A cysteine, the only one in the sequence, sits among hydrophobic helical residues near the end of this UPF0758 domain-containing protein from an unclassified Wolbachia. That surface is the target here, and the binder is a nanobody. Every structure and outcome below is a computer prediction, not a lab measurement.

Target: MNNNNNKSKDKNEFREEIERIRQSGGGKALLNHEIVAIFLSVVHGKTQAQAIARRLIDKYSGISKIFSQEMDDLKMVEGVTDDTTAIISCVKNLS

Starting nanobody: QVQLQESGGGLVQAGGSLRLSCAASGSIEGFIFLGWYRQAPGKQRELVAVIVLSFGGAADSVKGRFTISRDNAKNTVYLQMDSLRPEDTAVYYCNAFYLGPGPTRYWGQGTQVTVSS

Backbone model:
């Protein structure tokens, strides 16, 4: 197996872990933009995090695609700041 | 309500290492995000590293030098800082974020790290 399969498996485990916590809290399965909004909430207010997350998913169609972007390109999306790219880089670098 | 207390800061030579600790007054297992921020004089506070659920990651600016971890039995979050540089000089803050009805953030008081050349 190549390294791309391992990275996809790690990102799937991250998504599954978030969904597990939501379900133990009585929630429902999370959509990609909801997952992004959760980690953007580290640096943004809830409404702003949701809006930015929707824009990022609408533009890039997936969480792994967001992580493959250069930080300067991400900042072209409305609402994305240096704080936004910092949390994105932390989540991209998760291990 | 959880209280956070940082320790482990100090004066260190460039190239040296420090380990910061963040002791929580209660369980940290219920927090989705645990993190370290830093603020240098005259600069805005910046995120340095985060644990999301069971995974830790460092920001690009410190990737490969800083490692975040936690010990749930001790209710403690750690930041291992290696290959320190003078630009790492800052007050380091521990942060915990509970995602639920009305998300709540908890901050420590900070610990000073000074890296001399």
């Amino acid at each position: 197996m190549n390294n791309n399969n391992n990275k996809s498996k790690d990102k799937n485990e991250f998504r599954e872990e978030i969904e597990r916590i939501r379900q133990s809290g009585g929630g429902k399965a999370l959509l990609n933009h909801e997952i992004v909004a959760i980690f953007l909430s580290v640096v943004h207010g809830k409404t702003q995090a949701q809006a930015i997350a929707r824009r990022l998913i609408d533009k890039y169609s997936g969480i792994s695609k967001i992580f493959s972007q250069e930080m300067d390109d991400l900042k072209m999306v409305e609402g994305v700041t240096d704080d936004t790219t910092a949390i994105i880089s932390c989540v991209k670098n998760l291990s | 309500q959880v209280q956070l207390q940082e320790s482990g800061g100090g004066l260190v030579q460039a190239g040296g290492s420090l380990r910061l600790s963040c002791a929580a007054s209660g369980s940290i297992e219920g927090f989705i995000f645990l993190g370290w921020y830093r603020q240098a004089p005259g600069k805005q506070r910046e995120l340095v590293a985060v644990i999301v659920l069971s995974f830790g990651g460092a920001a690009d600016s410190v990737k490969g030098r800083f490692t975040i971890s936690r010990d749930n039995a001790k209710n403690t979050v750690y930041l291992q800082m290696d290959s320190l540089r003078p630009e790492d000089t800052a007050v380091y803050y521990c942060n915990a974020f509970y995602l639920g009805p009305g998300p709540t953030r908890y901050w420590g008081q900070g610990t000073q790290v000074t890296v001399s050349s």

Numbering runs sequentially along each chain, with no antibody scheme. The nanobody's CDR2 loop follows the target's tail from Cys90 to Ser95, while CDR1 and CDR3 meet a helix carrying Ile38 to Val42. Each mutant is compared with the parent, the best design so far, and mutations are always in the nanobody.

Given serine in place of Gly56 and methionine in place of Arg105, the model expects greatly diminished binding. In the parent, Gly56 in CDR2 makes a backbone hydrogen bond with the target's Ser95, and Arg105 in CDR3 bonds to the backbone of the target's Ser41 and Val42. Methionine cannot donate such bonds, but the mutant has no reliable pose and either mutation could be responsible.

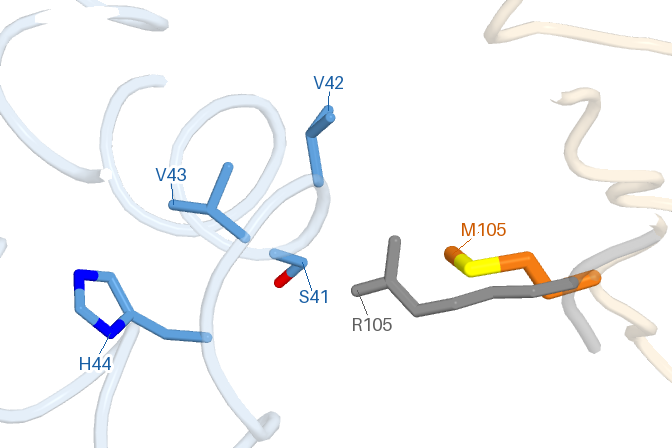
Methionine (orange) in place of Arg105 (gray), overlaid on the parent's pose near the target's Ser41 and Val42 (blue). Each close-up shows one of several predicted models, with close polar atoms joined by dashes; the text counts only contacts that most of the models share.

Isoleucine in place of Phe33 is predicted to lower affinity sharply. This CDR1 ring rests on the target's Ile38, Phe39 and Val42, and without it the model cannot place the nanobody with confidence. A shorter, branched side chain probably covers that hydrophobic patch poorly.

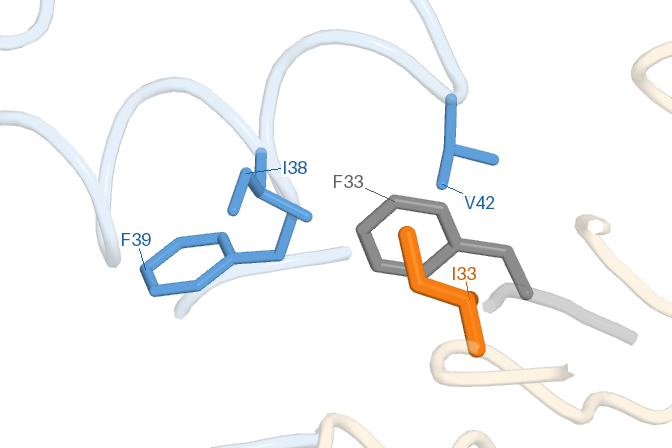
Isoleucine in place of Phe33, beside the target's Ile38, Phe39 and Val42.

With proline in place of Gly56 and aspartate in place of Gly57, predicted binding is much weaker. Gly57 only grazes the target's Cys90, Asn93 and Leu94. Replacing both glycines may restrict the loop and bring a charge near hydrophobic residues, though the new pose is too uncertain to tell.

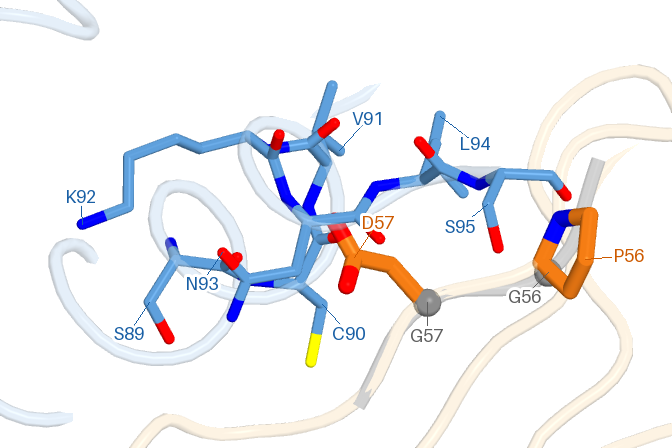
Proline and aspartate in place of Gly56 and Gly57, overlaid on the parent's pose along the target's Ser89 to Ser95.

Given tryptophan in place of Phe97, the model expects binding to fall steeply. Phe97 in CDR3 lies against the target's Ser41. No dependable pose emerges, perhaps because the space suits phenylalanine's particular shape.

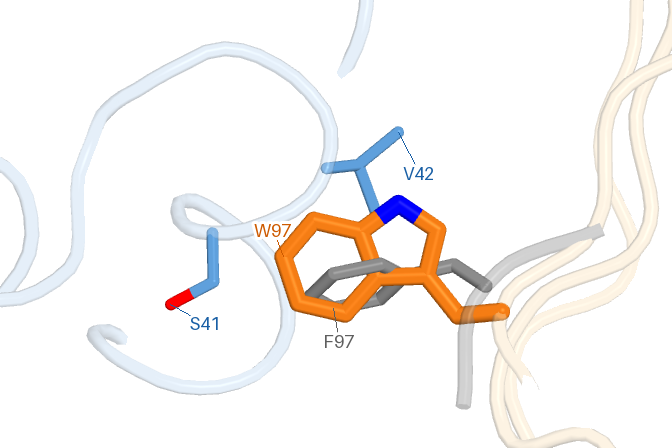
Tryptophan in place of Phe97, overlaid on the parent's pose by the target's Ser41 and Val42.

Valine in place of Ala58 comes out as strongly affinity-lowering in the prediction. Ala58 in CDR2 hydrogen-bonds to the target's Asn93 through its backbone. Valine has the same backbone atoms, so the loss of a convincing pose may reflect crowding by its branched side chain.

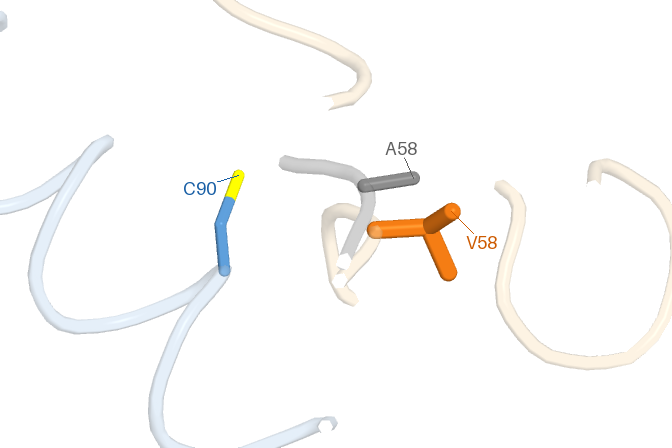
Valine in place of Ala58, near the target's Cys90.

Modelled binding is weaker with serine in place of Ala59 and leucine in place of Phe97. Ala59 brushes the target's Ser89, Cys90 and Asn93, and leucine removes the flat ring that met its Ser41. The pose is uncertain, and the two effects cannot be separated.

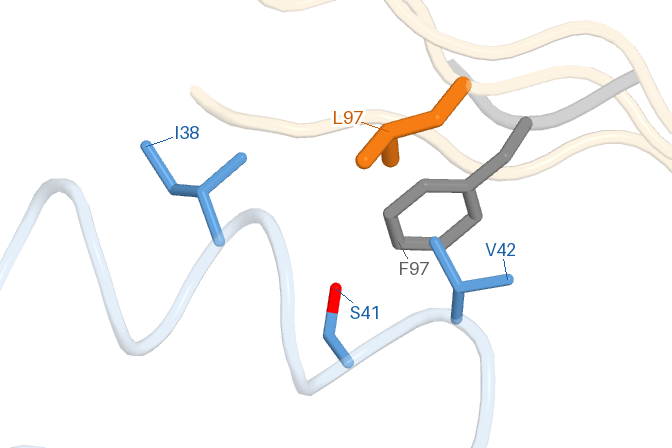
Leucine in place of Phe97, near the target's Ile38, Ser41 and Val42.

For alanine in place of Leu99, the model expects far poorer binding. In this parent the CDR3 leucine leans on the target's Ile38, and the mutant finds no settled pose. Alanine may offer too little contact there, or may change how the loop sits.

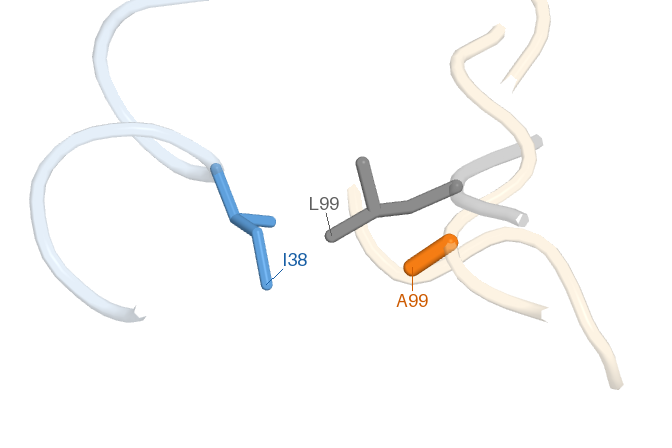
Alanine in place of Leu99, beside the target's Ile38.

Serine in place of Gly56, now on its own, is predicted to cut affinity severely. With no trustworthy pose, the bond to the target's Ser95 cannot be followed. Glycine fits tight spaces and adopts backbone angles that other residues resist, and either property could matter here.

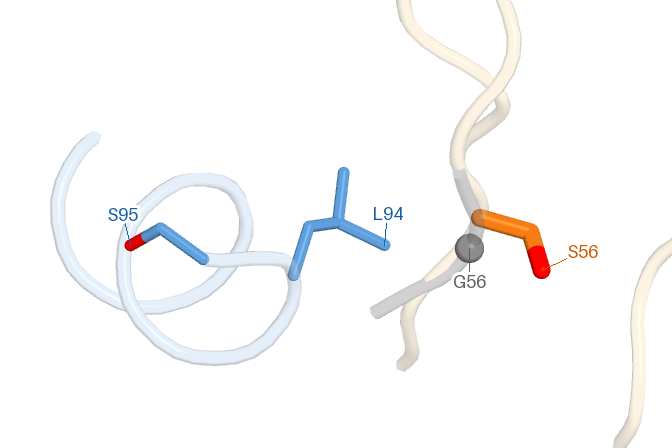
Serine in place of Gly56, by the target's Leu94 and Ser95.

Computed binding is weaker with lysine in place of Phe55 and alanine in place of Gly57. Phe55 in CDR2 touches the target's Glu13 and Leu94, while the mutant's placement is unresolved. A charged tip may suit that leucine poorly, or the extra methyl at 57 may be at fault.

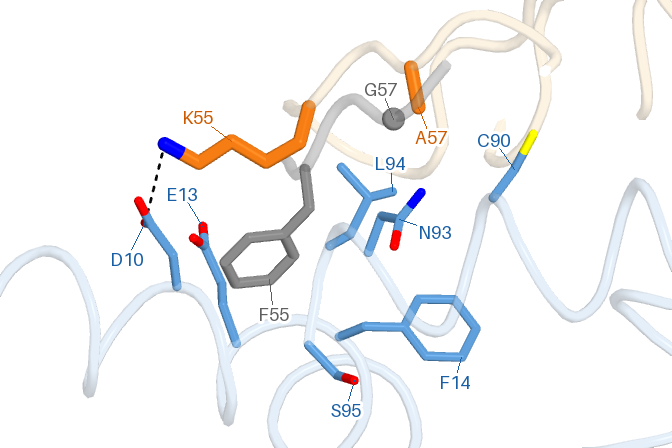
Lysine and alanine in place of Phe55 and Gly57, near the target's Glu13, Cys90 and Leu94.

Given isoleucine in place of both Val50 and Val52, the model expects improved binding. In CDR2, Val50 meets the target's Cys90, and Ile50 reaches its Val42 and Ile87 as well. Ile52 keeps the target's Phe14 but leaves Leu94. Elsewhere, the nanobody's Phe33 loses the target's Ile38, and its Tyr37 loses a hydrogen bond to the target's Val42. Fuller hydrophobic packing plausibly outweighs these losses, though neither mutation is tested alone. This mutant becomes the parent.

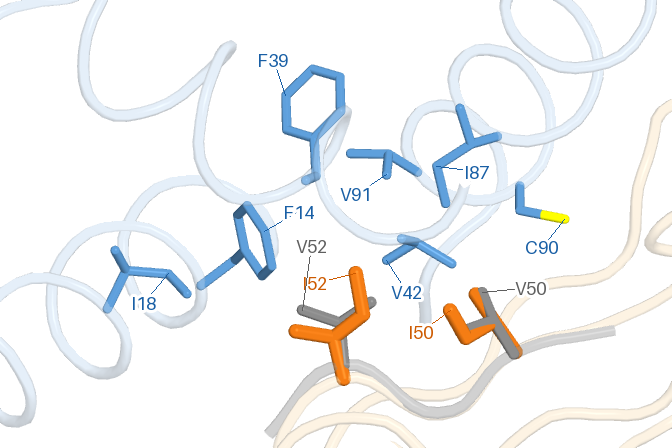
Isoleucines in place of Val50 and Val52, among the target's Phe14, Val42, Ile87 and Cys90.

Threonine in place of Gly56 with leucine in place of Arg105 is forecast to lower affinity greatly. No credible pose remains. Threonine adds a branch next to the bond with the target's Ser95, and leucine cannot hydrogen-bond to the backbone of its Ser41 and Val42, so both are suspects.

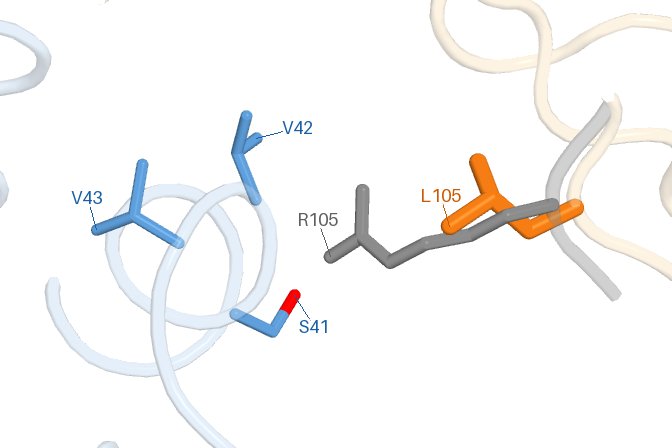
Leucine in place of Arg105, overlaid on the parent's pose near the target's Ser41 and Val42.

With phenylalanine in place of Ile50 and isoleucine in place of Leu53, predicted binding is far weaker. A ring may overfill the space around the target's Cys90, while moving the branch at 53 may spoil leucine's fit against the target's Glu17, Ile18 and Ile21. The pose is too doubtful to decide.

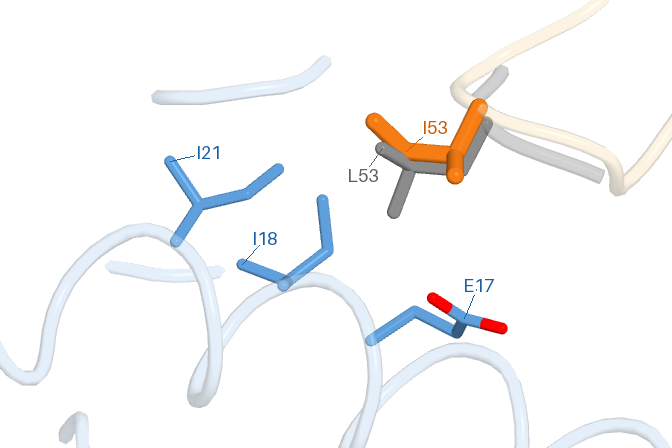
Isoleucine in place of Leu53, overlaid on the parent's pose by the target's Glu17, Ile18 and Ile21.

Given aspartate in place of Ser54, the model anticipates better binding. The CDR2 serine skims the target's Glu17, and the aspartate makes no consistent contact, so the contacts do not explain the gain. Asp54 is carried into the new parent.

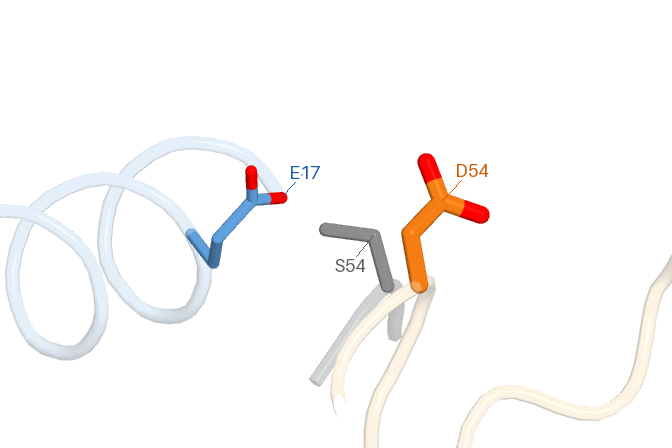
Aspartate in place of Ser54, near the target's Glu17.

Proline in place of Gly56 with lysine in place of Arg105 is predicted to reduce affinity heavily. Yet Pro56 still bonds to the target's Ser95, and Lys105 to the backbone of its Ser41 and Val42. The nanobody's Tyr37 even regains its hydrogen bond, although its Phe55 slips off the target's Ser95. These contacts hardly account for so large a drop, and keeping hydrogen bonds is evidently not enough.

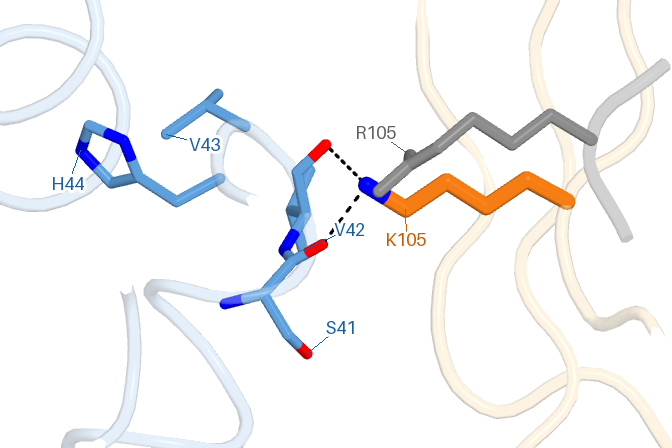
Lysine in place of Arg105, beside the target's Ser41 and Val42.

Modelled binding is stronger with methionine in place of Phe55 and proline in place of Leu99. Phe55 lies on the target's Leu94 and Ser95, whereas Met55 keeps Leu94 and extends to Ile18, Glu19 and Arg22. Leu99 by now only brushes the target's Ile38 and Ser41, and Pro99 just skims Ser41. The nanobody's Ile32, Phe33 and Ile52 also pick up the target's Phe14, Phe39 and Ile18, respectively. Flexible methionine may bridge helix and tail, and proline may steady CDR3, but their shares are unknown. Both join the parent.

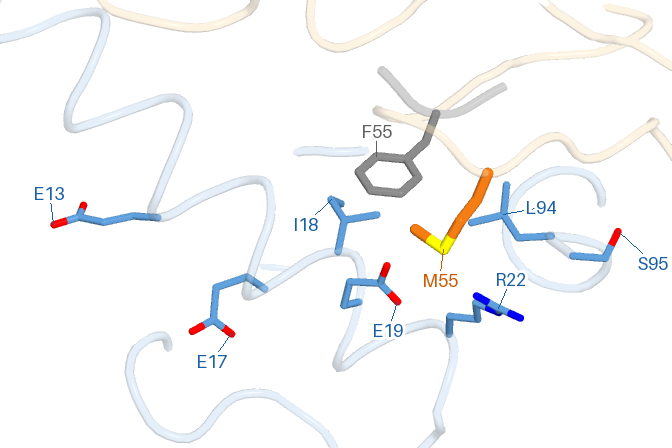
Methionine in place of Phe55, near the target's Ile18, Glu19, Arg22 and Leu94.

For aspartate in place of Gly30 and glutamate in place of Ile50, the model expects much diminished binding. Gly30 in CDR1 has only a glancing contact with the target's Lys11, while Ile50 nestles among its Val42, Ile87 and Cys90. Burying a charge there is probably costly, but there is no firm pose, and the aspartate may contribute.

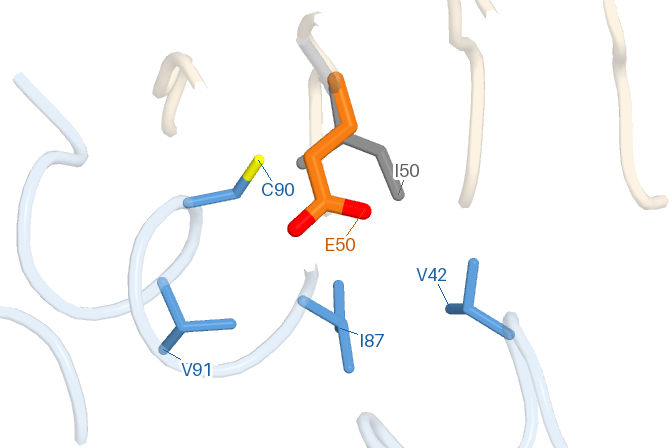
Glutamate in place of Ile50, overlaid on the parent's pose among the target's Val42, Ile87 and Cys90.

Serine in place of Gly56 with proline in place of Gly57 is computed to be strongly affinity-lowering. The loop loses both glycines facing the target's tail, and the pose becomes unreliable. The serine alone produces a large predicted drop in the starting design, so proline's part is unclear.

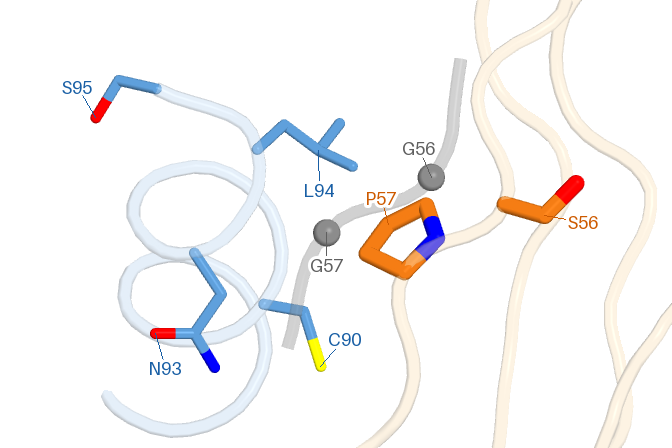
Serine and proline in place of Gly56 and Gly57, by the target's Cys90 and Asn93 to Ser95.

The best design overall carries Ile50, Ile52, Asp54, Met55 and Pro99. It is predicted to bind far better than the start, with a confidently modelled interface in which Asp54 now forms a salt bridge with the target's Arg15.

Final nanobody: QVQLQESGGGLVQAGGSLRLSCAASGSIEGFIFLGWYRQAPGKQRELVAIIILDMGGAADSVKGRFTISRDNAKNTVYLQMDSLRPEDTAVYYCNAFYPGPGPTRYWGQGTQVTVSS

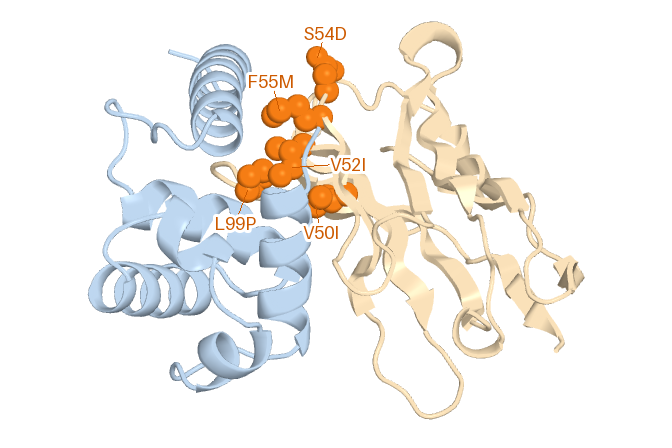
The final complex, with the target pale blue, the nanobody pale orange and the side chains that differ from the start as orange spheres.

For this target, the predictions favor closely fitted hydrophobic side chains. On the nanobody, that means phenylalanine at 33 and 97 against the target's Ile38 to Val42 helix, isoleucine at 50 beside framework Leu47 on its Ile87 and Cys90, and isoleucine at 52 and methionine at 55 spanning its Ile18 and Leu94. Polar contacts surround this core. The nanobody's Asp54 and Arg105 meet the target's Arg15 and helix backbone, while its framework Asp60 and Lys63, never mutated, engage the target's Ser89, Lys92 and Asn93.

Along the target's tail, the predictions favor a small, flexible stretch of binder, with Gly56, Gly57 and Ala58 left intact. They argue against replacing Gly56, enlarging Ala58, swapping either phenylalanine or putting alanine at 99. On the less certain evidence of paired mutations, they also discourage a ring or charge at 50, lysine at 55 and giving up Arg105.